Refining a nanobody against a Nonomuraea ricin B lectin domain protein

The starting design is a nanobody (VHH) that sits with all three CDR loops against a ricin B lectin domain-containing protein from Nonomuraea. All structures and effects on binding here are computed, and none has been tested experimentally. Residues are numbered sequentially along each chain, without an antibody numbering scheme.

Target sequence, possibly one domain of the protein: MSKPKTCLNAISASLVFFAPLPATFAEHNHLSGPITWIQHKSTGRPVVVERSGFCTPTYPDCLKGRGILLSSFAARPSAEVFQVVDAPAPNAIQIRLILPDSPKQFCLDVAGFRTDAGAPVILWECHTGTNQQWRIEEYYKGPNEGIRRLVGVGSDKCLDVRNPSGGIFFPPPDNASIQIWHCFPDRESVWWRHNQDFTFKF

Starting design: DVQLVESGGGVVQPGGSLRLSCVASGYIFNLYSMGWYRQAPGKEREKVAHIANLFPPTYADSAKGRFTISRDESKNTVYLQMNSLRPEDTAAYYCRARNSVTKVNYWGQGTLVTVSS

In silico complex, binder last:
Amino acid sequence: MSKPKTCLNAISASLVFFAPLPATFAEHNHLSGPITWIQHKSTGRPVVVERSGFCTPTYPDCLKGRGILLSSFAARPSAEVFQVVDAPAPNAIQIRLILPDSPKQFCLDVAGFRTDAGAPVILWECHTGTNQQWRIEEYYKGPNEGIRRLVGVGSDKCLDVRNPSGGIFFPPPDNASIQIWHCFPDRESVWWRHNQDFTFKF
Amino acid sequence: DVQLVESGGGVVQPGGSLRLSCVASGYIFNLYSMGWYRQAPGKEREKVAHIANLFPPTYADSAKGRFTISRDESKNTVYLQMNSLRPEDTAAYYCRARNSVTKVNYWGQGTLVTVSS
């Protein structure tokens, strides 16, 4: 799918720097975008790409459609590295997987342009569709300082660790799927909010 | 800046084995692809092996079946296991880290491998 240069034309969005305060994420030059690991806050488990099949750097299309998962382990020997890049929608970003020595770029993508709760998040070749665009919500006061949620531009739903047992008392299963889900209000959903709570690490 | 320190070189007889280590500091591991290169006297530096996230390792034809690159992220270390060594493997061996975004290369100071009877 050929994309015009529109993702680089989001001038006003890049000037906001994602966080008005005090996230280290916002300190970097947005022309190249910050580089980060993305971790589930309460477990420390990183967001990763499903490992399946045989891939080579010369044929990276094998990565298209792979699920985005929460690693079973908090230790991060193979945590994926992402680059946050300005997206066309105001104050929006794309989350691009760093692929060493590959010319192709892959992004976190809500599968099939779905907007319904439970839609999976996958790895897909980067394009300008709103199903690859996210807004960061940050909490910089009180108990939520440093915690971030990612809200999908196309869906108005939050990046969410699928955890059917739910809540603060039940950690996500091994290799839990990453999906979009209804964004929980802070006050009213303390028990379920941690499924949508992430930290960005350098 | 990434700092790389190689070790494990030495003198070994033909058919022998060595394990080279490259300890890395000051970096995010999966941001970099890692490789081993070698340079014999009077020759150009050549790639021996390469490893990166999400892809299997790759090897020069001269190394396939004899050498294995691996990494241990918990120790910030990349290894080159060299088996069935031959005199033509005699060289200085260098670890390289390449930033996948900036494409900048970082090199260690090298470790010498000598294969002789």
């Amino acid at each position: 799918m050929s994309k015009p240069k529109t993702c680089l034309n989001a001038i006003s969005a890049s000037l906001v720097f994602f966080a008005p305060l005090p996230a280290t994420f916002a300190e970097h030059n947005h022309l190249s975008g910050p580089i980060t690991w993305i971790q589930h806050k309460s477990t420390g488990r990183p967001v990763v790409v499903e490992r399946s099949g045989f891939c080579t750097p010369t044929y990276p299309d094998c990565l298209k459609g792979r699920g985005i998962l929460l690693s079973s382990f908090a230790a991060r020997p193979s945590a994926e590295v992402f680059q946050v890049v300005d997206a066309p929608a105001p104050n929006a970003i794309q989350i691009r997987l760093i692929l060493p020595d590959s010319p192709k770029q892959f992004c976190l993508d809500v599968a099939g342009f779905r907007t319904d709760a439970g839609a999976p998040v996958i790895l897909w070749e980067c394009h300008t569709g709103t199903n690859q665009q996210w807004r960061i919500e940050e909490y910089y006061k009180g108990p939520n300082e440093g915690i971030r949620r990612l809200v999908g531009v196309g869906s108005d739903k939050c990046l969410d660790v699928r955890n059917p047992s739910g809540g603060i008392f039940f950690p996500p299963p091994d290799n839990a799927s990453i999906q979009i889900w209804h964004c929980f209000p802070d006050r009213e959903s303390v028990w379920w909010r941690h499924n949508q709570d992430f930290t960005f690490k350098f | 800046d990434v700092q790389l320190v190689e070790s494990g070189g030495g003198v070994v007889q033909p058919g022998g084995s060595l394990r080279l280590s490259c300890v890395a500091s000051g970096y995010i591991f999966n941001l970099y692809s890692m490789g081993w290169y070698r340079q014999a006297p009077g020759k150009e530096r050549e790639k021996v092996a390469h490893i990166a996230n999400l892809f299997p390792p790759t090897y020069a034809d001269s190394a396939k079946g004899r050498f294995t690159i691996s990494r241990d992220e918990s120790k910030n270390t990349v290894y080159l296991q060299m088996n069935s060594l031959r005199p033509e493997d005699t060289a200085a061996y260098y670890c390289r880290a390449r930033n996948s975004v900036t494409k900048v290369n970082y090199w260690g100071q090298g470790t010498l491998v000598t294969v002789s009877s």

In CDR1, Ile28 lies against target Trp37, and Asn30 hydrogen-bonds to the backbone of target Ser78 and Ala79. CDR2 pairs the polar Asn53 with target Arg51 and Glu80, and sets Leu54, Phe55 and Pro56 against a largely nonpolar surface. In CDR3, Ser100 touches target Pro100, and Arg98 forms a salt bridge with target Asp101. Each trial changes the best design so far, called the incumbent, and is compared with it.

Trial 1. S100W enlarges the CDR3 serine that rests against target Pro100. Applied to this binder, it yields a looser predicted binder of the target. The variant has no reliable pose, so its contacts cannot be read. Tryptophan often stacks well on proline, but there may be too little room here. The starting design remains the incumbent.

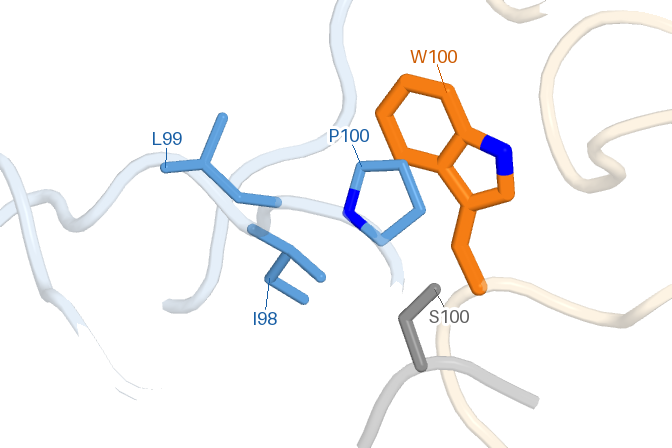
S100W beside target Ile98, Leu99 and Pro100, with the old side chain gray, the new one orange and target residues blue. The close-ups each come from a single predicted structure, whose polar contacts are dashed; the discussion ignores those that don't recur across predictions.

Trial 2. N30D and N53H replace the asparagines that bond to the target's Ser78–Ala79 backbone and to its Arg51 and Glu80, respectively. Adding both should make binding weaker, and the model cannot place the variant with confidence. Aspartate lacks asparagine's side-chain hydrogen-bond donor and brings negative charge near target Glu80, while histidine is bulkier. Either could be responsible, and neither is kept.

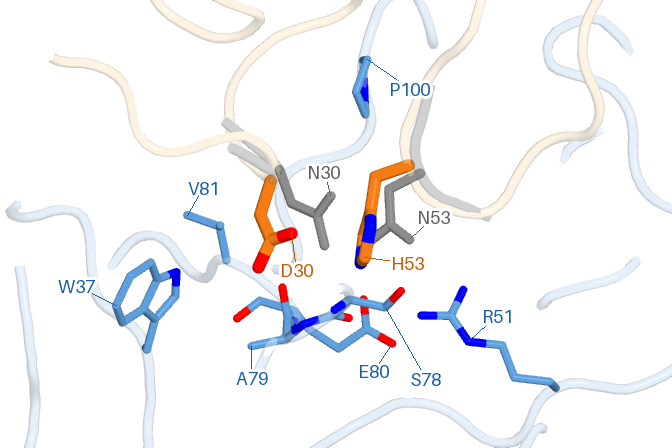
N30D and N53H, laid onto the earlier design's pose, near target Arg51, Ser78, Ala79 and Glu80.

Trial 3. N53T alone shortens the residue bonded to target Arg51 and Glu80. The variant's predicted grip on the target neither tightens nor loosens appreciably. Thr53 keeps the Glu80 bond but not the Arg51 bond, and binder Asn30 loses its packing against target Ser78. A small hydroxyl side chain apparently serves about as well as the amide. The incumbent stands.

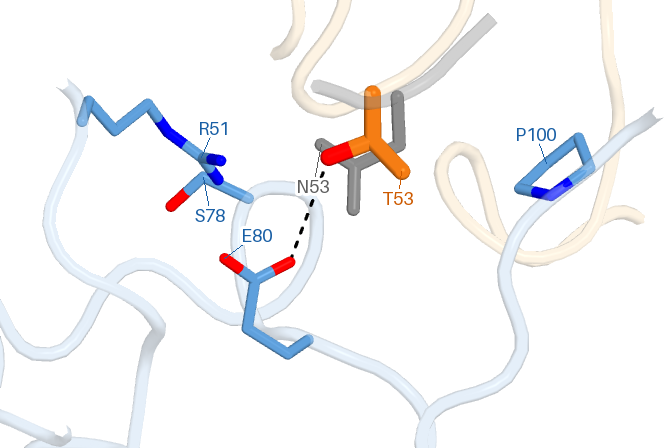
N53T with target Arg51, Ser78, Glu80 and Pro100.

Trial 4. L54H and F55L alter neighbors in CDR2. Leu54 touches target Val49 and Arg51, while Phe55 spreads across target Cys55, Thr56, Pro57, Leu63 and Leu99. For this pair, the model expects binding to fall, and no dependable pose emerges. A polar histidine may suit the nonpolar surface poorly, though this trial cannot separate the changes. Both are dropped.

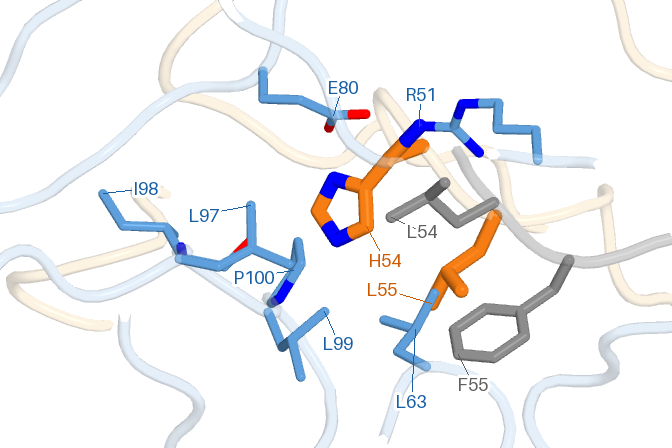
L54H and F55L near target Arg51, Leu63, Glu80 and Leu99.

Trial 5. I28Y replaces the isoleucine lying against target Trp37, and N53T again replaces the partner of target Arg51 and Glu80. Together they yield a far tighter predicted binder. Tyr28 covers target Ile35, Thr36, Trp37 and Val81 and hydrogen-bonds to the backbone of Lys201, while Thr53 bonds to Arg51. The binder's Arg98 salt bridge is among the contacts lost. Since N53T alone made little difference, the tyrosine probably supplies the gain, with a ring broad enough to cover the patch and a hydroxyl to anchor it. Both changes enter the incumbent.

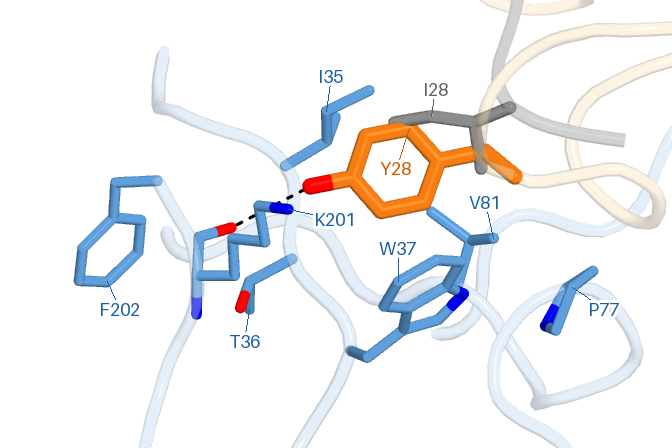
I28Y with target Ile35, Thr36, Trp37, Val81 and Lys201.

Trial 6. Y28F removes the hydroxyl from the ring that covers the target's Trp37 patch and bonds to Lys201, and T53N reverts the threonine bonded to target Arg51. Adding these changes should make binding weaker. Phe28 retains Trp37 and Val81 but loses Ile35, Thr36 and the backbone bond, while Asn53 regains target Glu80. Asparagine and threonine were comparable earlier, so the missing hydroxyl is the likelier cause. The incumbent is unchanged.

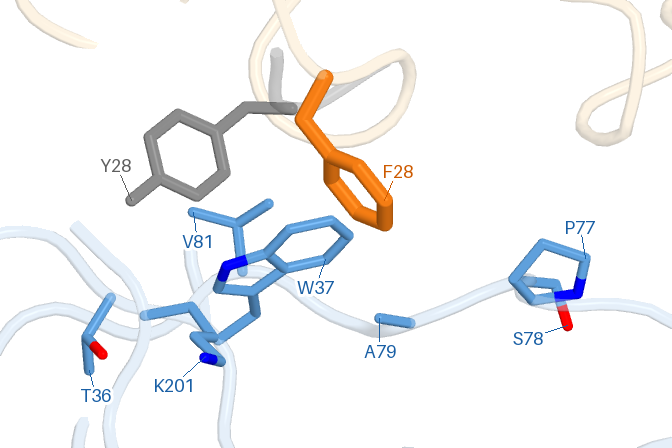
Y28F with target Thr36, Trp37, Val81 and Lys201.

Trial 7. F55R puts a positive charge in place of the ring touching target Cys55, Thr56, Pro57, Leu63, Leu99, Asp101 and Ser102. The modeled grip loosens sharply, leaving no trustworthy pose. The nearby aspartate might seem a good partner, but most of this surface is uncharged, and stripping water from arginine to bury it there is probably too costly. The change is discarded.

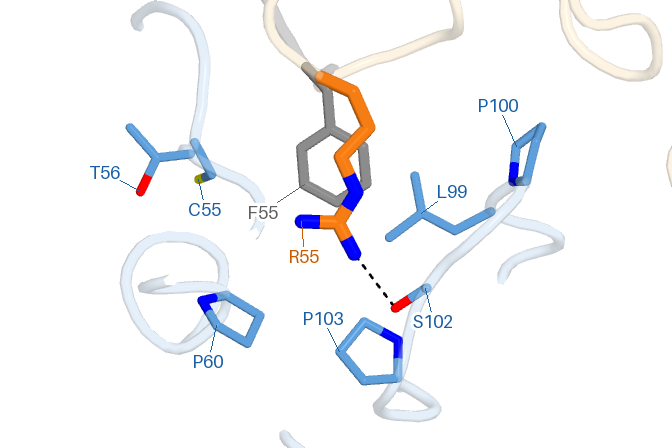
F55R near target Cys55, Thr56, Pro60, Leu99 and Ser102.

Trial 8. F29Y and Y32W enlarge two aromatic residues in CDR1. Phe29 makes a backbone-to-backbone hydrogen bond with target Pro77, and Tyr32 only grazes target Pro100. The model expects binding to fall steeply and finds no convincing pose. Such sparse contacts do not explain the loss, but these side chains may support the loop's shape. Neither change is kept.

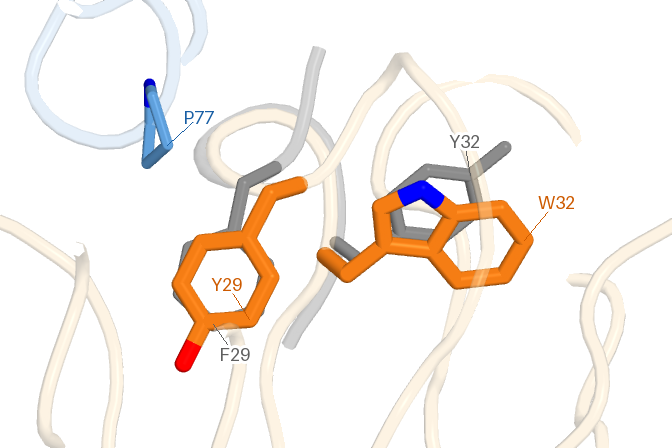
F29Y and Y32W with target Pro77.

Trial 9. S33A removes a hydroxyl that lightly brushes target Pro100 and Asp101, and A52W enlarges an alanine resting against that proline. The pair yields a far looser predicted binder whose position is uncertain. An indole probably cannot fit where a methyl group already meets the target, although losing the serine may also matter. The incumbent stays.

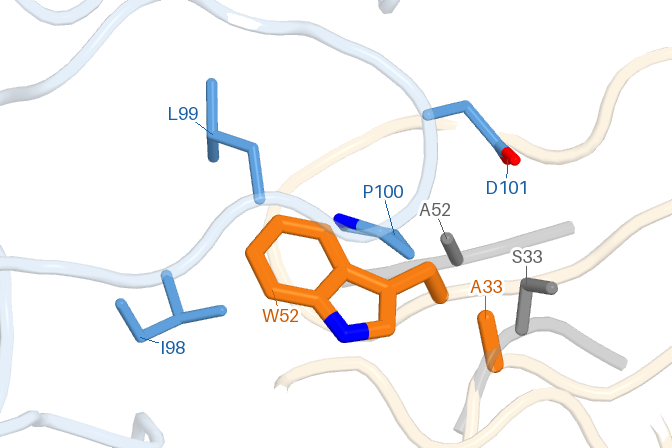
A52W and S33A near target Ile98, Leu99, Pro100 and Asp101.

Trial 10. F29M replaces the residue whose backbone bonds to target Pro77, and P56Y replaces the proline against target Phe54, Cys55 and Thr56. Adding both should make binding about the same. Tyr56 keeps the proline's partners, and both it and binder Leu54 gain backbone bonds to target Cys55. Met29 makes no lasting contact, however, and binder Tyr28 loses target Ile35, Thr36 and Lys201. Gains in CDR2 may offset losses in CDR1. Neither change is carried forward.

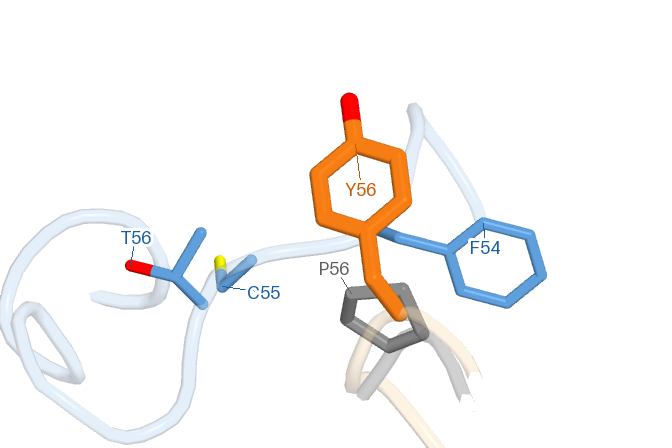
P56Y with target Phe54, Cys55 and Thr56.

Trial 11. H50N shrinks a histidine that touches and hydrogen-bonds to target Asp101, and F55L shrinks the ring spanning the target from Cys55 and Pro57 to Leu99 and Ser102. The variant's predicted grip tightens. Asn50 keeps the Asp101 bond and binder Ser33 gains one, while Leu55 touches just Leu99 and Ser102. Smaller side chains may let the target's Asp101 loop settle in better, but neither change can be credited alone. Both join the incumbent, which also casts suspicion on L54H in trial 4.

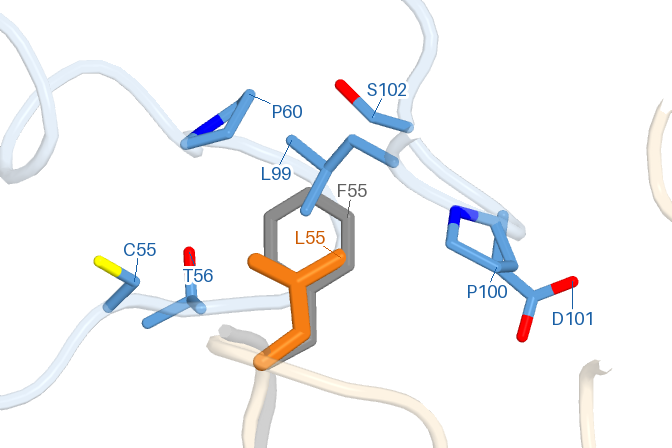
F55L, with the old binder laid onto the new pose, near target Pro60, Leu99, Asp101 and Ser102.

Trial 12. Y28F again removes the hydroxyl bonded to target Lys201, and L55F restores the ring in place of the leucine against target Leu99 and Ser102. The model expects binding to fall. Phe28 keeps the tyrosine's packing and adds target Phe202, and Phe55 spreads widely again, but the Lys201 bond and binder Phe29's bond to target Pro77 disappear. Broader contact is therefore no guarantee of improvement. The result fits a role for the hydroxyl without isolating it, and the incumbent stands.

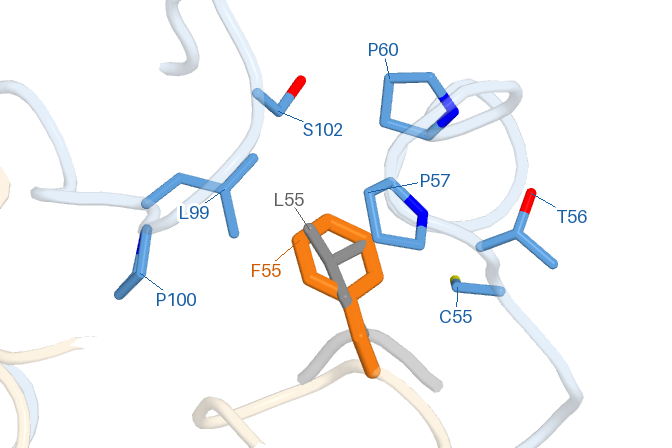
L55F with target Cys55, Thr56, Pro57, Pro60, Leu99 and Ser102.

Trial 13. L31F enlarges a leucine touching target Ile35, and S33E replaces the serine bonded to target Asp101. These changes yield a far looser predicted binder with no settled pose. Glutamate would trade a hydrogen-bond donor for a negative charge beside the aspartate, a likely repulsion, and the phenylalanine may add crowding. Both are dropped.

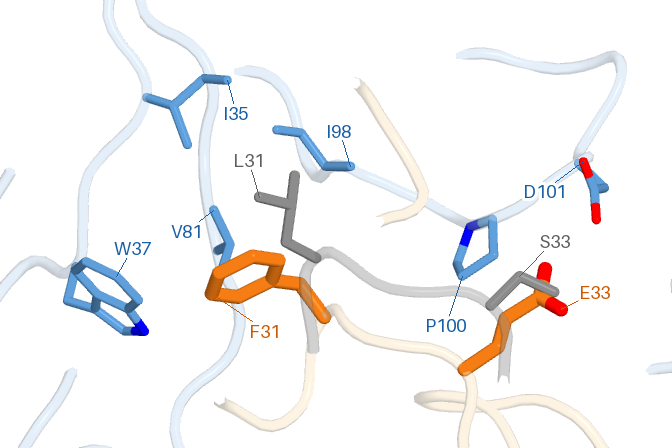
L31F and S33E near target Ile35, Trp37, Pro100 and Asp101.

Trial 14. F29M, now alone, replaces the phenylalanine whose backbone bonds to target Pro77. Adding it should make binding much weaker. Met29 has no persistent target contact, binder Tyr27 loses target Trp37, and Tyr28 loses target Ile35 and Thr36. The phenylalanine probably braces CDR1 so that its neighbors reach the target. In trial 10, P56Y or the different incumbent may have masked this cost. Phe29 stays.

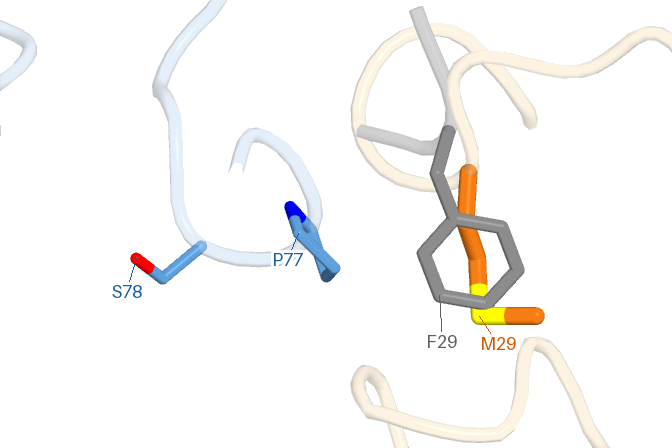
F29M with target Pro77 and Ser78.

Trial 15. N30E replaces the asparagine bonded to target Glu80 and the Ser78–Ala79 backbone, and Y32I replaces the tyrosine at the edge of target Pro100. The predicted grip loosens greatly, and the model offers no reliable placement. As in trial 2, an acid at binder position 30 would lose a donor and approach Glu80, though removing the Tyr32 ring could also unsettle the loop. Neither change is kept.

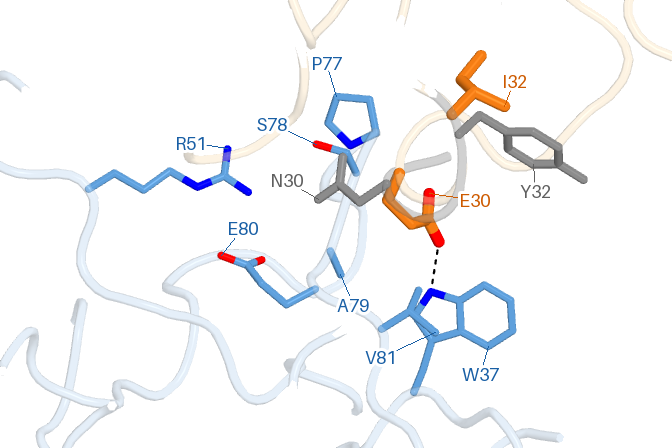
N30E and Y32I near target Pro77, Ser78, Ala79 and Glu80.

Trial 16. A52G removes the methyl group resting against target Pro100. The model expects binding to rise. The Gly52 backbone now hydrogen-bonds to target Asp101, and binder Thr53 takes up contact with Pro100, although CDR1 loses some contacts, including Phe29's bond to target Pro77. Glycine probably lets the backbone approach the aspartate more closely, consistent with the poor showing of the tryptophan variant in trial 9. This design becomes the incumbent.

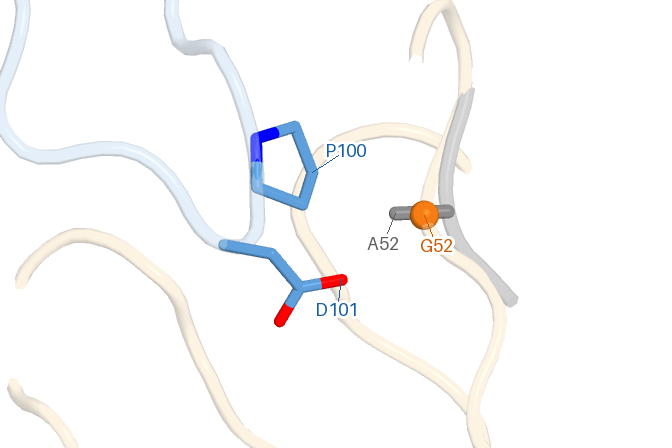
A52G with target Pro100 and Asp101.

The best design overall carries I28Y, H50N, A52G, N53T and F55L. It has a confidently modeled interface and is predicted to bind far better than the start.

Final design: DVQLVESGGGVVQPGGSLRLSCVASGYYFNLYSMGWYRQAPGKEREKVANIGTLLPPTYADSAKGRFTISRDESKNTVYLQMNSLRPEDTAAYYCRARNSVTKVNYWGQGTLVTVSS

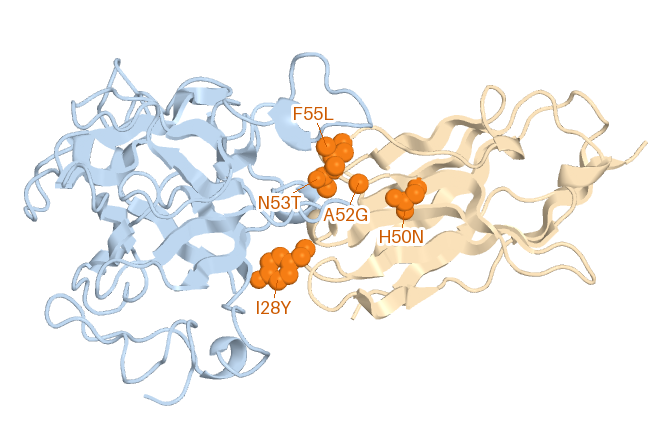
The whole final complex, with the target pale blue, the binder pale orange and side chains that differ from the start as orange spheres.

The predictions favor a binder with tyrosine at position 28, covering the target's Ile35–Trp37 strand and bonding to the Lys201 backbone. Beside it they favor Phe29, apparently as a brace, and a neutral Asn30 facing target Ser78 and Ala79. Target Asp101 is best met by compact donors, namely Ser33, Asn50 and the Gly52 backbone, with Arg98 supplying a salt bridge. Binder position 53 accepts a small polar residue, while positions 54 and 55 suit nonpolar side chains such as leucine against the surface around target Leu99. The predictions argue against tryptophan crowding target Pro100, arginine at binder position 55 and replacement of Phe29. More tentatively, since these changes were tried only in pairs, they also disfavor acids at binder positions 30 and 33, histidine at 54 and substitution of Tyr32.